Side-chain recognition on a fasciclin domain

A protein surface that mixes hydrocarbon with charged groups and exposed backbone poses a problem of balance. A partner has to cover the nonpolar parts closely without stranding polar groups away from water. Here the surface belongs to a fasciclin domain protein from Candidatus Prometheoarchaeum syntrophicum, and the partner is a helical minibinder of 73 residues. All structures and effects on binding are a model's predictions, and none has been measured.

Target sequence: MNAFNLFLEGIEAVKLTEDLKDKGPFTIIAPVEEAIRKLPEKTIFKLFHDKEVLRKVFSNHILPGKHSSFDLSHRKSIPTLEGNMIEIFQNGEKIGSANILIKDILGTNGVIHIVDNLMVPDDVFDFQV

Starting binder: SNKKEFKKGMKEAKEMLEELEKMKKENGGKIDTYIAYALRILLFFLLIDAKDDEEARKEVEKYAKRLKKVLEN

Structure prediction before any mutation:
Amino acid sequence: MNAFNLFLEGIEAVKLTEDLKDKGPFTIIAPVEEAIRKLPEKTIFKLFHDKEVLRKVFSNHILPGKHSSFDLSHRKSIPTLEGNMIEIFQNGEKIGSANILIKDILGTNGVIHIVDNLMVPDDVFDFQV
Amino acid sequence: SNKKEFKKGMKEAKEMLEELEKMKKENGGKIDTYIAYALRILLFFLLIDAKDDEEARKEVEKYAKRLKKVLEN
């Protein structure tokens, strides 16, 4: 099910699935595979081999509550599961550093939006190459 | 969180999967990779939403297996 999906592998690796089970609703901001794979190899290695960093980065992609694209268009910022505030730009079309590619996948205990970039918190590991 | 949302999600997953299967058959094996990615993400979270409902879990896994076949060459 999760073959060649770094986002989902990371979600499982840091047990965010446990935080989502029996809870919700949630909004999932899912970066496409290319959004992760375009990072330098050393950065990807550090991300997936430091569980504290991995959990912090990936929990930054889960929002408490059900936030459709319409709901996002009416906000300037929104808290993540980790507690960081992510800014909303371009009338809800951009969340943090990521543009929404596919919006409003309804039919989960929440909403899924597919985005083109990984949203890394400012206070997380330096990803300089 | 309710069974109505799960049912809507399974319907959406089925439609995406059927579209991918049609593309593969008609377009020389080429599919829309963004639809495939979105479906993979949807199925993962549908599996979480199914919780301990074994029948629901089996249905999600059945669609995941079909998606895997679509992605194979």

The binder lays its second helix across the site, with the first helix alongside. Each candidate makes two swaps in the binder and is compared with the parent, the best design so far.

1. With A38→V and K51→M, binding would probably be severely compromised. In the second helix, A38 rests on target I114, whereas the branched valine meets target I102 and I105 instead. In the following loop, methionine gives up the salt bridge from K51 to target D22 and lies against target K21. Crowding at 38, the lost charge pair or both may be responsible. The parent stays.

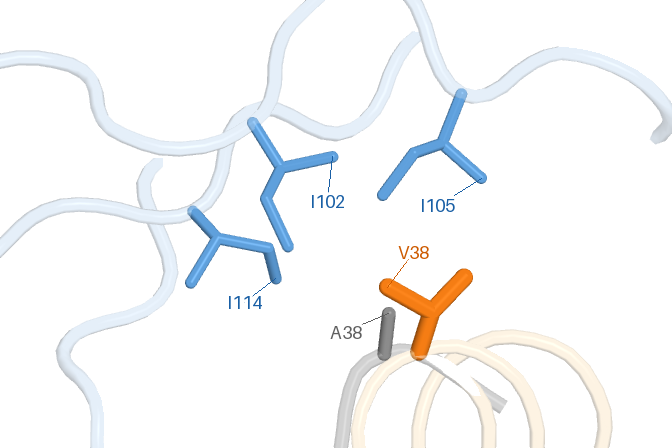
A38→V beside target I102, I105 and I114, with the old side chain in gray, the new one in orange and target residues in blue. The close-ups each come from a single predicted structure, whose polar contacts are dashed; the text follows the consensus of the predictions, so the two can differ.

2. The predicted effect of E5→D with I48→L is neutral. In the first helix, E5 pairs with target K66 and leans on target T108; the shorter aspartate loses the salt bridge and only grazes target G107 and T108. Leucine at 48, in the second helix, covers target T17 as isoleucine does. The salt bridge appears dispensable, but neither swap is kept.

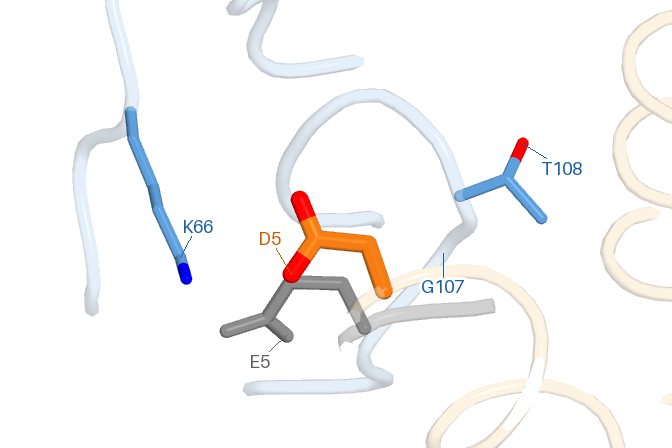
E5→D with target K66, G107 and T108.

3. What Y34→M with R40→L does to predicted binding is reduce it sharply. Both sit in the second helix, where the parent's Y34 covers target V32 and L101, and R40 lies along target N5 and L8. The variant has no reliable docked position, so its contacts cannot explain the result or divide the blame. It is set aside.

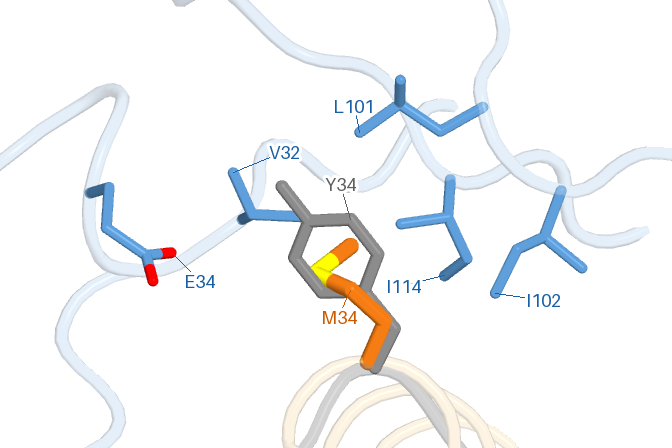
Y34→M, laid onto the parent's pose, with target V32, L101 and I102.

4. The variant with F6→W and Y37→V looks like a worse binder than the parent in the model. In the second helix, Y37 hydrogen-bonds to the backbone of target P31 and spreads over target V32, E33 and I114. Valine has neither the reach nor the hydroxyl, and only skims the surface. Tryptophan at 6, in the first helix, adds just a brush with target G107. Lost coverage at 37 is a plausible cause, and the parent stands.

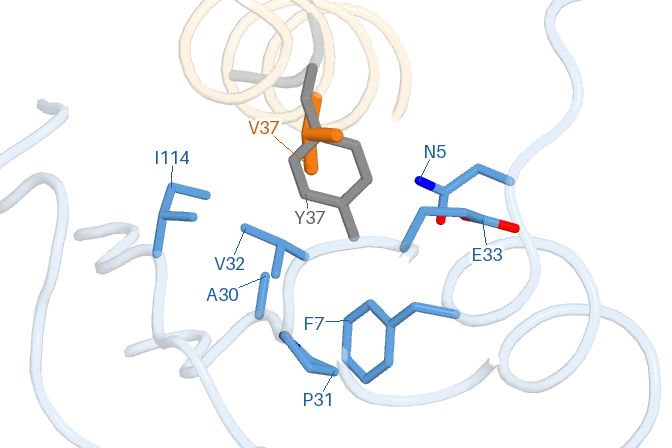
Y37→V with target P31, V32, E33 and I114.

5. When F44→T and L46→V are applied, binding is expected to weaken. The ring of F44, midway along the second helix, spans target L8, I11, E12 and T17, while threonine reaches only L8. Valine at 46 gains a contact with target T108, which apparently cannot make up for uncovering so broad a patch. Both swaps are dropped.

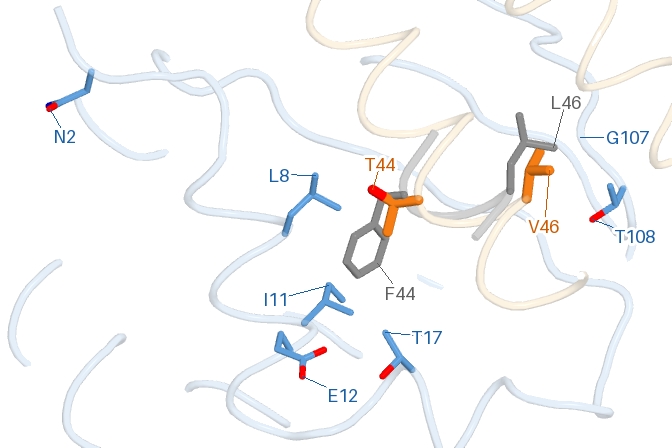
F44→T and L46→V with target L8, I11, E12, T17 and T108.

6. If E12→S and F44→L were made, binding would probably suffer. Binder position 12, in the first helix, is only loosely associated with target L106 before and after. Leucine at 44 is nonpolar, yet of the patch that phenylalanine covers it only grazes target L8. Together with the threonine result, this suggests a need for the ring's breadth as well as its hydrophobicity. The parent is retained.

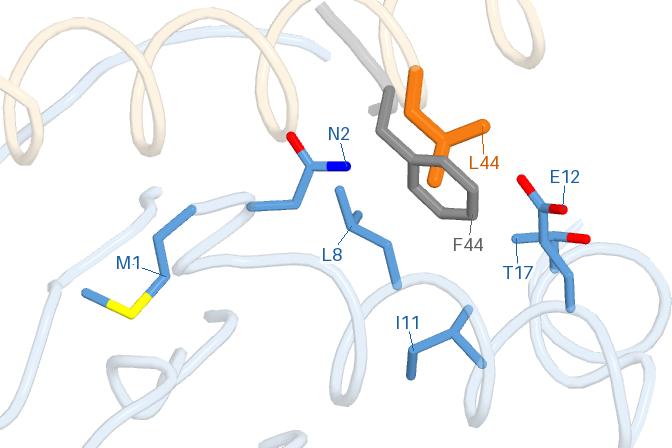
F44→L with target L8, I11, E12 and T17.

7. The computed effect of F6→Y with F45→Y is detrimental. In the second helix, F45 sits against target L20 and I28. Tyrosine keeps I28 but leaves L20 for target G107 and I112, perhaps because its hydroxyl is ill suited to that hydrocarbon setting. Tyrosine at 6 picks up target T108, while binder K51 loses its salt bridge, so the cause is uncertain. Neither swap survives.

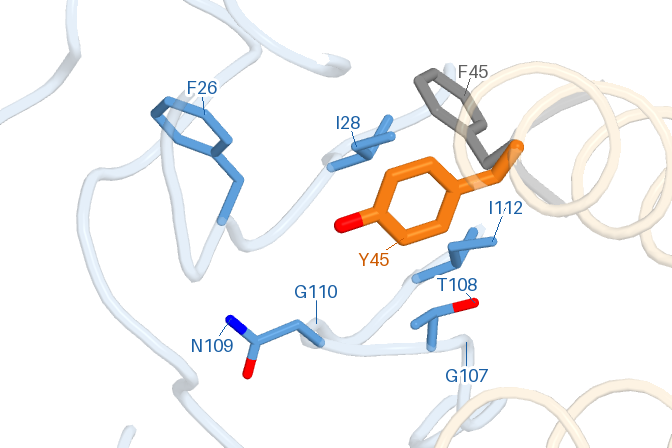
F45→Y with target I28, G107 and I112.

8. What M16→F with I41→T does to modelled binding is improve it. M16, in the first helix, has no lasting contact, but phenylalanine reaches the nonpolar side chain of target I105. In the second helix, I41 touches target L8, A30 and I112; the smaller threonine meets target I112 and I114, and binder F45 now reaches target L8. The new ring contact and the repacking may both contribute. This candidate becomes the parent.

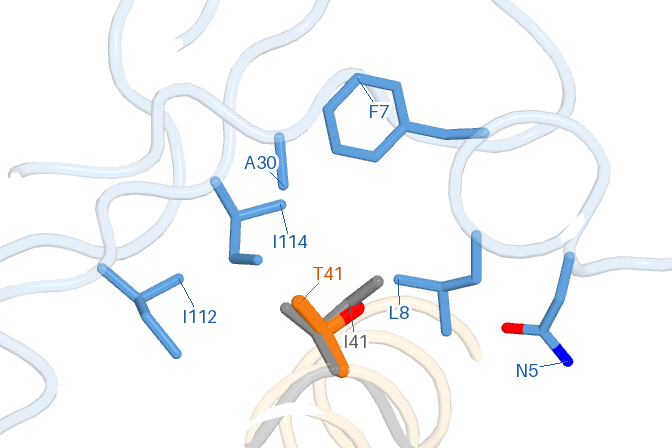
I41→T with target L8, A30, I112 and I114.

9. The variant with E12→D and F16→Q is predicted to be a much worse binder than the parent. Binder E12 and F16 both lie against target I105 in the parent. The shorter aspartate only brushes target L106, and the polar glutamine hardly reaches I105. Binder Y37 also loses its hydrogen bond to target P31. Uncovering the isoleucine is a likely cost, and the pair is discarded.

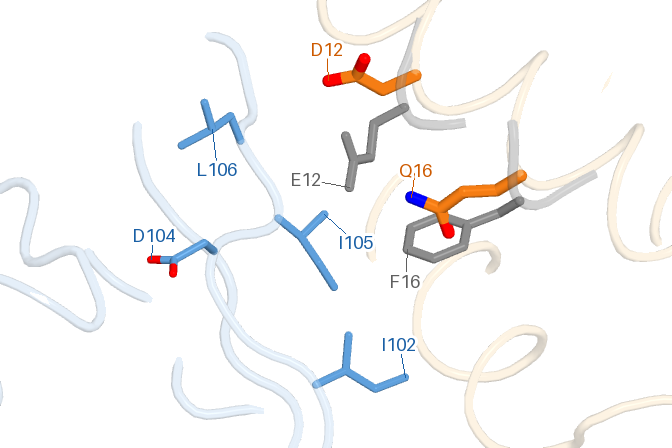
E12→D and F16→Q with target I105 and L106.

10. When G9→L and R40→Q are applied, binding should weaken, according to the model. Glutamine at 40 adds a hydrogen bond to target N5, which arginine merely lies against. In the first helix, leucine presses on target G107 and T108, where glycine leaves little contact. The binder shifts and its F16 leaves target I105, suggesting that leucine acts as a wedge. The parent is unchanged.

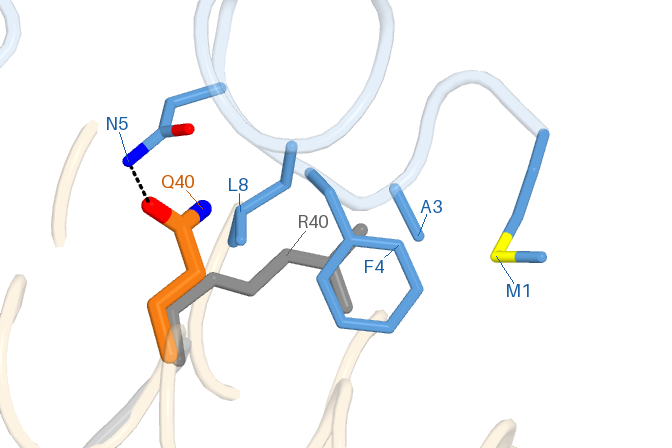
R40→Q with target F4, N5 and L8.

11. If E12→Q and R40→Q were made, binding would probably improve. Glutamine at 12 keeps the contact with target I105 and adds a hydrogen bond to the backbone of target L106; unlike glutamate, its amide can donate as well as accept. Glutamine at 40 again bonds to target N5, and binder D49 to the backbone of target N109, although Y37 loses its bond to target P31. Both swaps enter the parent, which makes leucine the likelier liability in candidate 10.

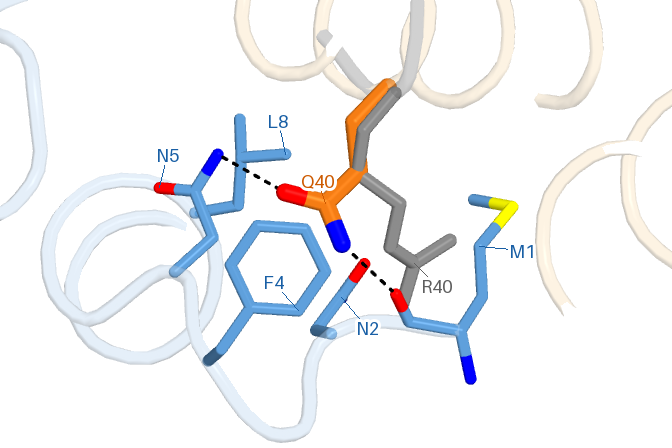
R40→Q with target F4, N5 and L8.

12. The predicted effect of G9→A with T33→V is favorable. Alanine sets a methyl group against target G107, apparently filling a gap too small for leucine, and it also favors a helix more than glycine does. Position 33, in the second helix, has no steady hold on the target as either residue, so any contribution is presumably indirect. Binder E5 loses its salt bridge to target K66. Both swaps are carried forward.

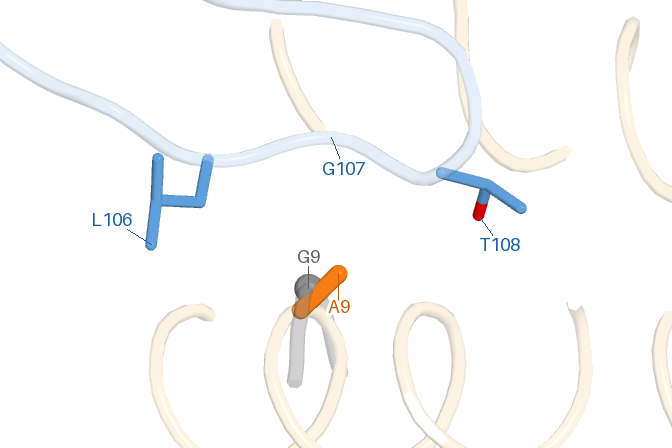
G9→A with target L106, G107 and T108.

13. What N2→K with I48→V does to predicted binding is essentially nothing. At the start of the binder's first helix, both asparagine and lysine only graze target T108. Valine at 48 loses the parent's contact with target K21 but keeps target T17, as every aliphatic residue tried here does. The parent stays.

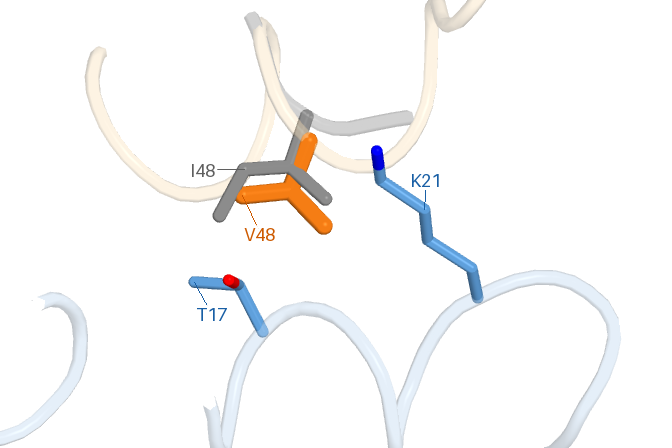
I48→V with target T17 and K21.

14. The variant with Y34→K and I48→V looks neither better nor worse than the parent in the model. Lysine releases target V32 but still lies on target L101, presumably through its methylene chain, and valine again keeps target T17. A ring at 34 thus seems optional, which casts suspicion on R40→L in candidate 3, though the parents differ. Neither swap is adopted.

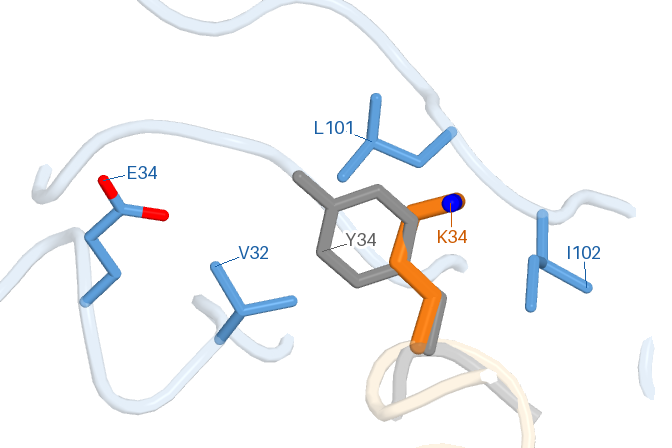
Y34→K with target V32 and L101.

15. When M23→Q and K51→E are applied, binding is expected to weaken greatly. Position 23, in the first helix, stays clear of the target. K51 only brushes target D22 in this parent, while glutamate forms a salt bridge with target K21. The binder shifts and its F45 leaves target L20. The new charge pair may come at the expense of packing, or glutamine may unsettle the binder's fold. The candidate is dropped.

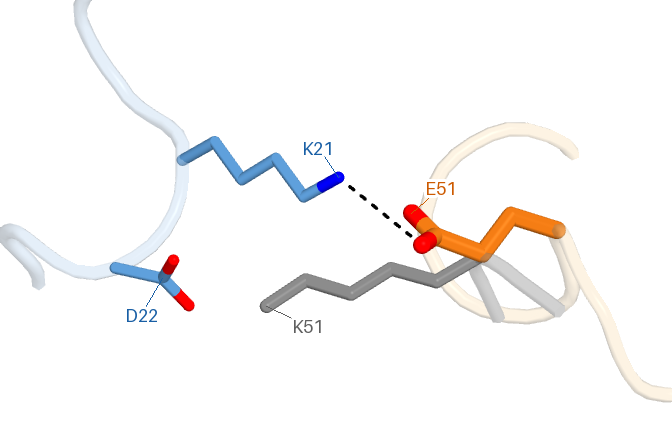
K51→E with target K21 and D22.

16. With Q12→S and F16→Y, binding would probably be badly compromised. In the parent, both positions cover target I105, and Q12 bonds to the backbone of target L106. Serine is probably too short to do so, and tyrosine brings a hydroxyl to a nonpolar contact. These explanations are conjecture, since the variant cannot be placed reliably on the target. The parent is retained.

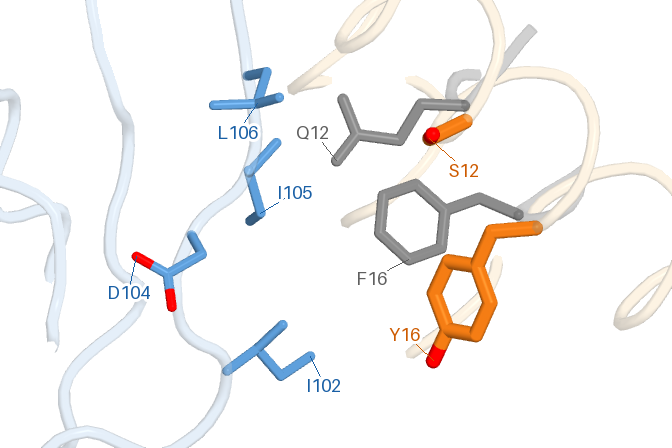
Q12→S and F16→Y, laid onto the parent's pose, with target I105 and L106.

17. The computed effect of F6→T with Y37→N is strongly detrimental. In the parent, F6 hardly reaches target T108, while Y37 covers target V32 and E33. No dependable complex emerges for the variant. As in candidate 4, a smaller residue replaces the ring at 37, but both candidates also alter F6, which may support the binder's own fold. Neither swap is kept.

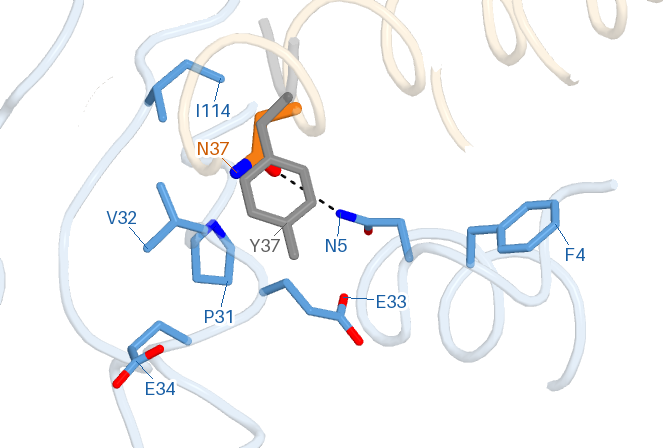
Y37→N with target V32 and E33.

18. What F16→L with D49→Y does to predicted binding is reduce it. Leucine fails to hold target I105. Near the end of the second helix, D49 sits loosely by target T108 and N109, whereas tyrosine meets target F4 and F48 in a shifted pose. Binder L42 loses target I112 and Y37 loses target E33, so the new aromatic contacts seem a poor exchange. The parent stands.

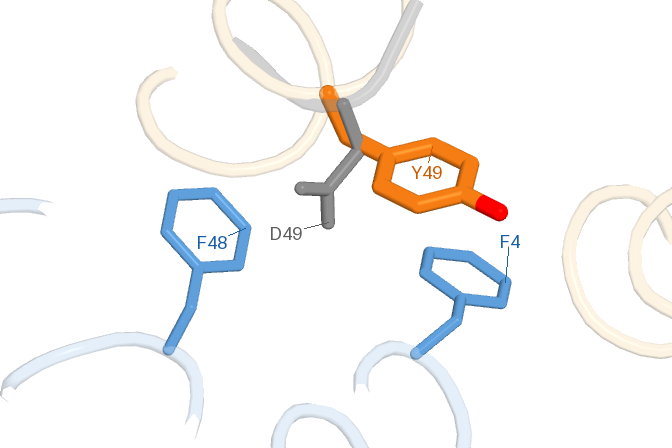
D49→Y with target F4 and F48, the old binder laid onto the new pose.

The best design is candidate 12, which carries G9→A, E12→Q, M16→F, T33→V, R40→Q and I41→T. Its interface is modelled with confidence, and it is predicted to bind far better than the starting binder.

Final binder: SNKKEFKKAMKQAKEFLEELEKMKKENGGKIDVYIAYALQTLLFFLLIDAKDDEEARKEVEKYAKRLKKVLEN

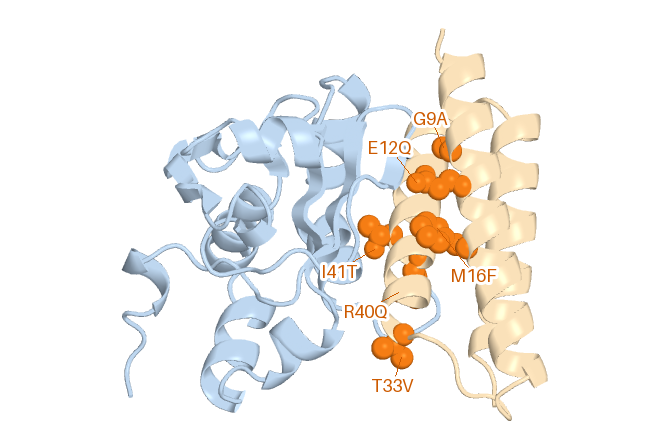
The whole final complex, with the target in pale blue, the binder in pale orange and side chains that differ from the start as orange spheres.

The predictions favor a broad nonpolar face on the binder's second helix, although paired swaps leave individual contributions uncertain. F44 covers target L8, I11 and T17, F45 meets target L20 and I28, and Y37 lies over target V32 and E33. Between these rings, a small A38 faces target I114, while T41 and L42 meet target I112. Glutamine at 40 offers an amide to target N5.

Along the first helix, the favored residues follow the target strand from I105 to G107: phenylalanine at 16 against I105, glutamine at 12 bonding to the L106 backbone, and a compact alanine at 9 against G107. Binder positions 2, 5, 34 and 48 appear more tolerant.

The predictions argue against shrinking the rings at binder positions 16, 37 and 44, adding a hydroxyl to those at 16 or 45, shortening the side chain at 12, or adding bulk at 9, 38 or 49. Lysine is the safer choice at 51, since both replacements occur in much poorer candidates. New contacts, even salt bridges, are disfavored when they come with a shift that pulls the binder off its nonpolar supports.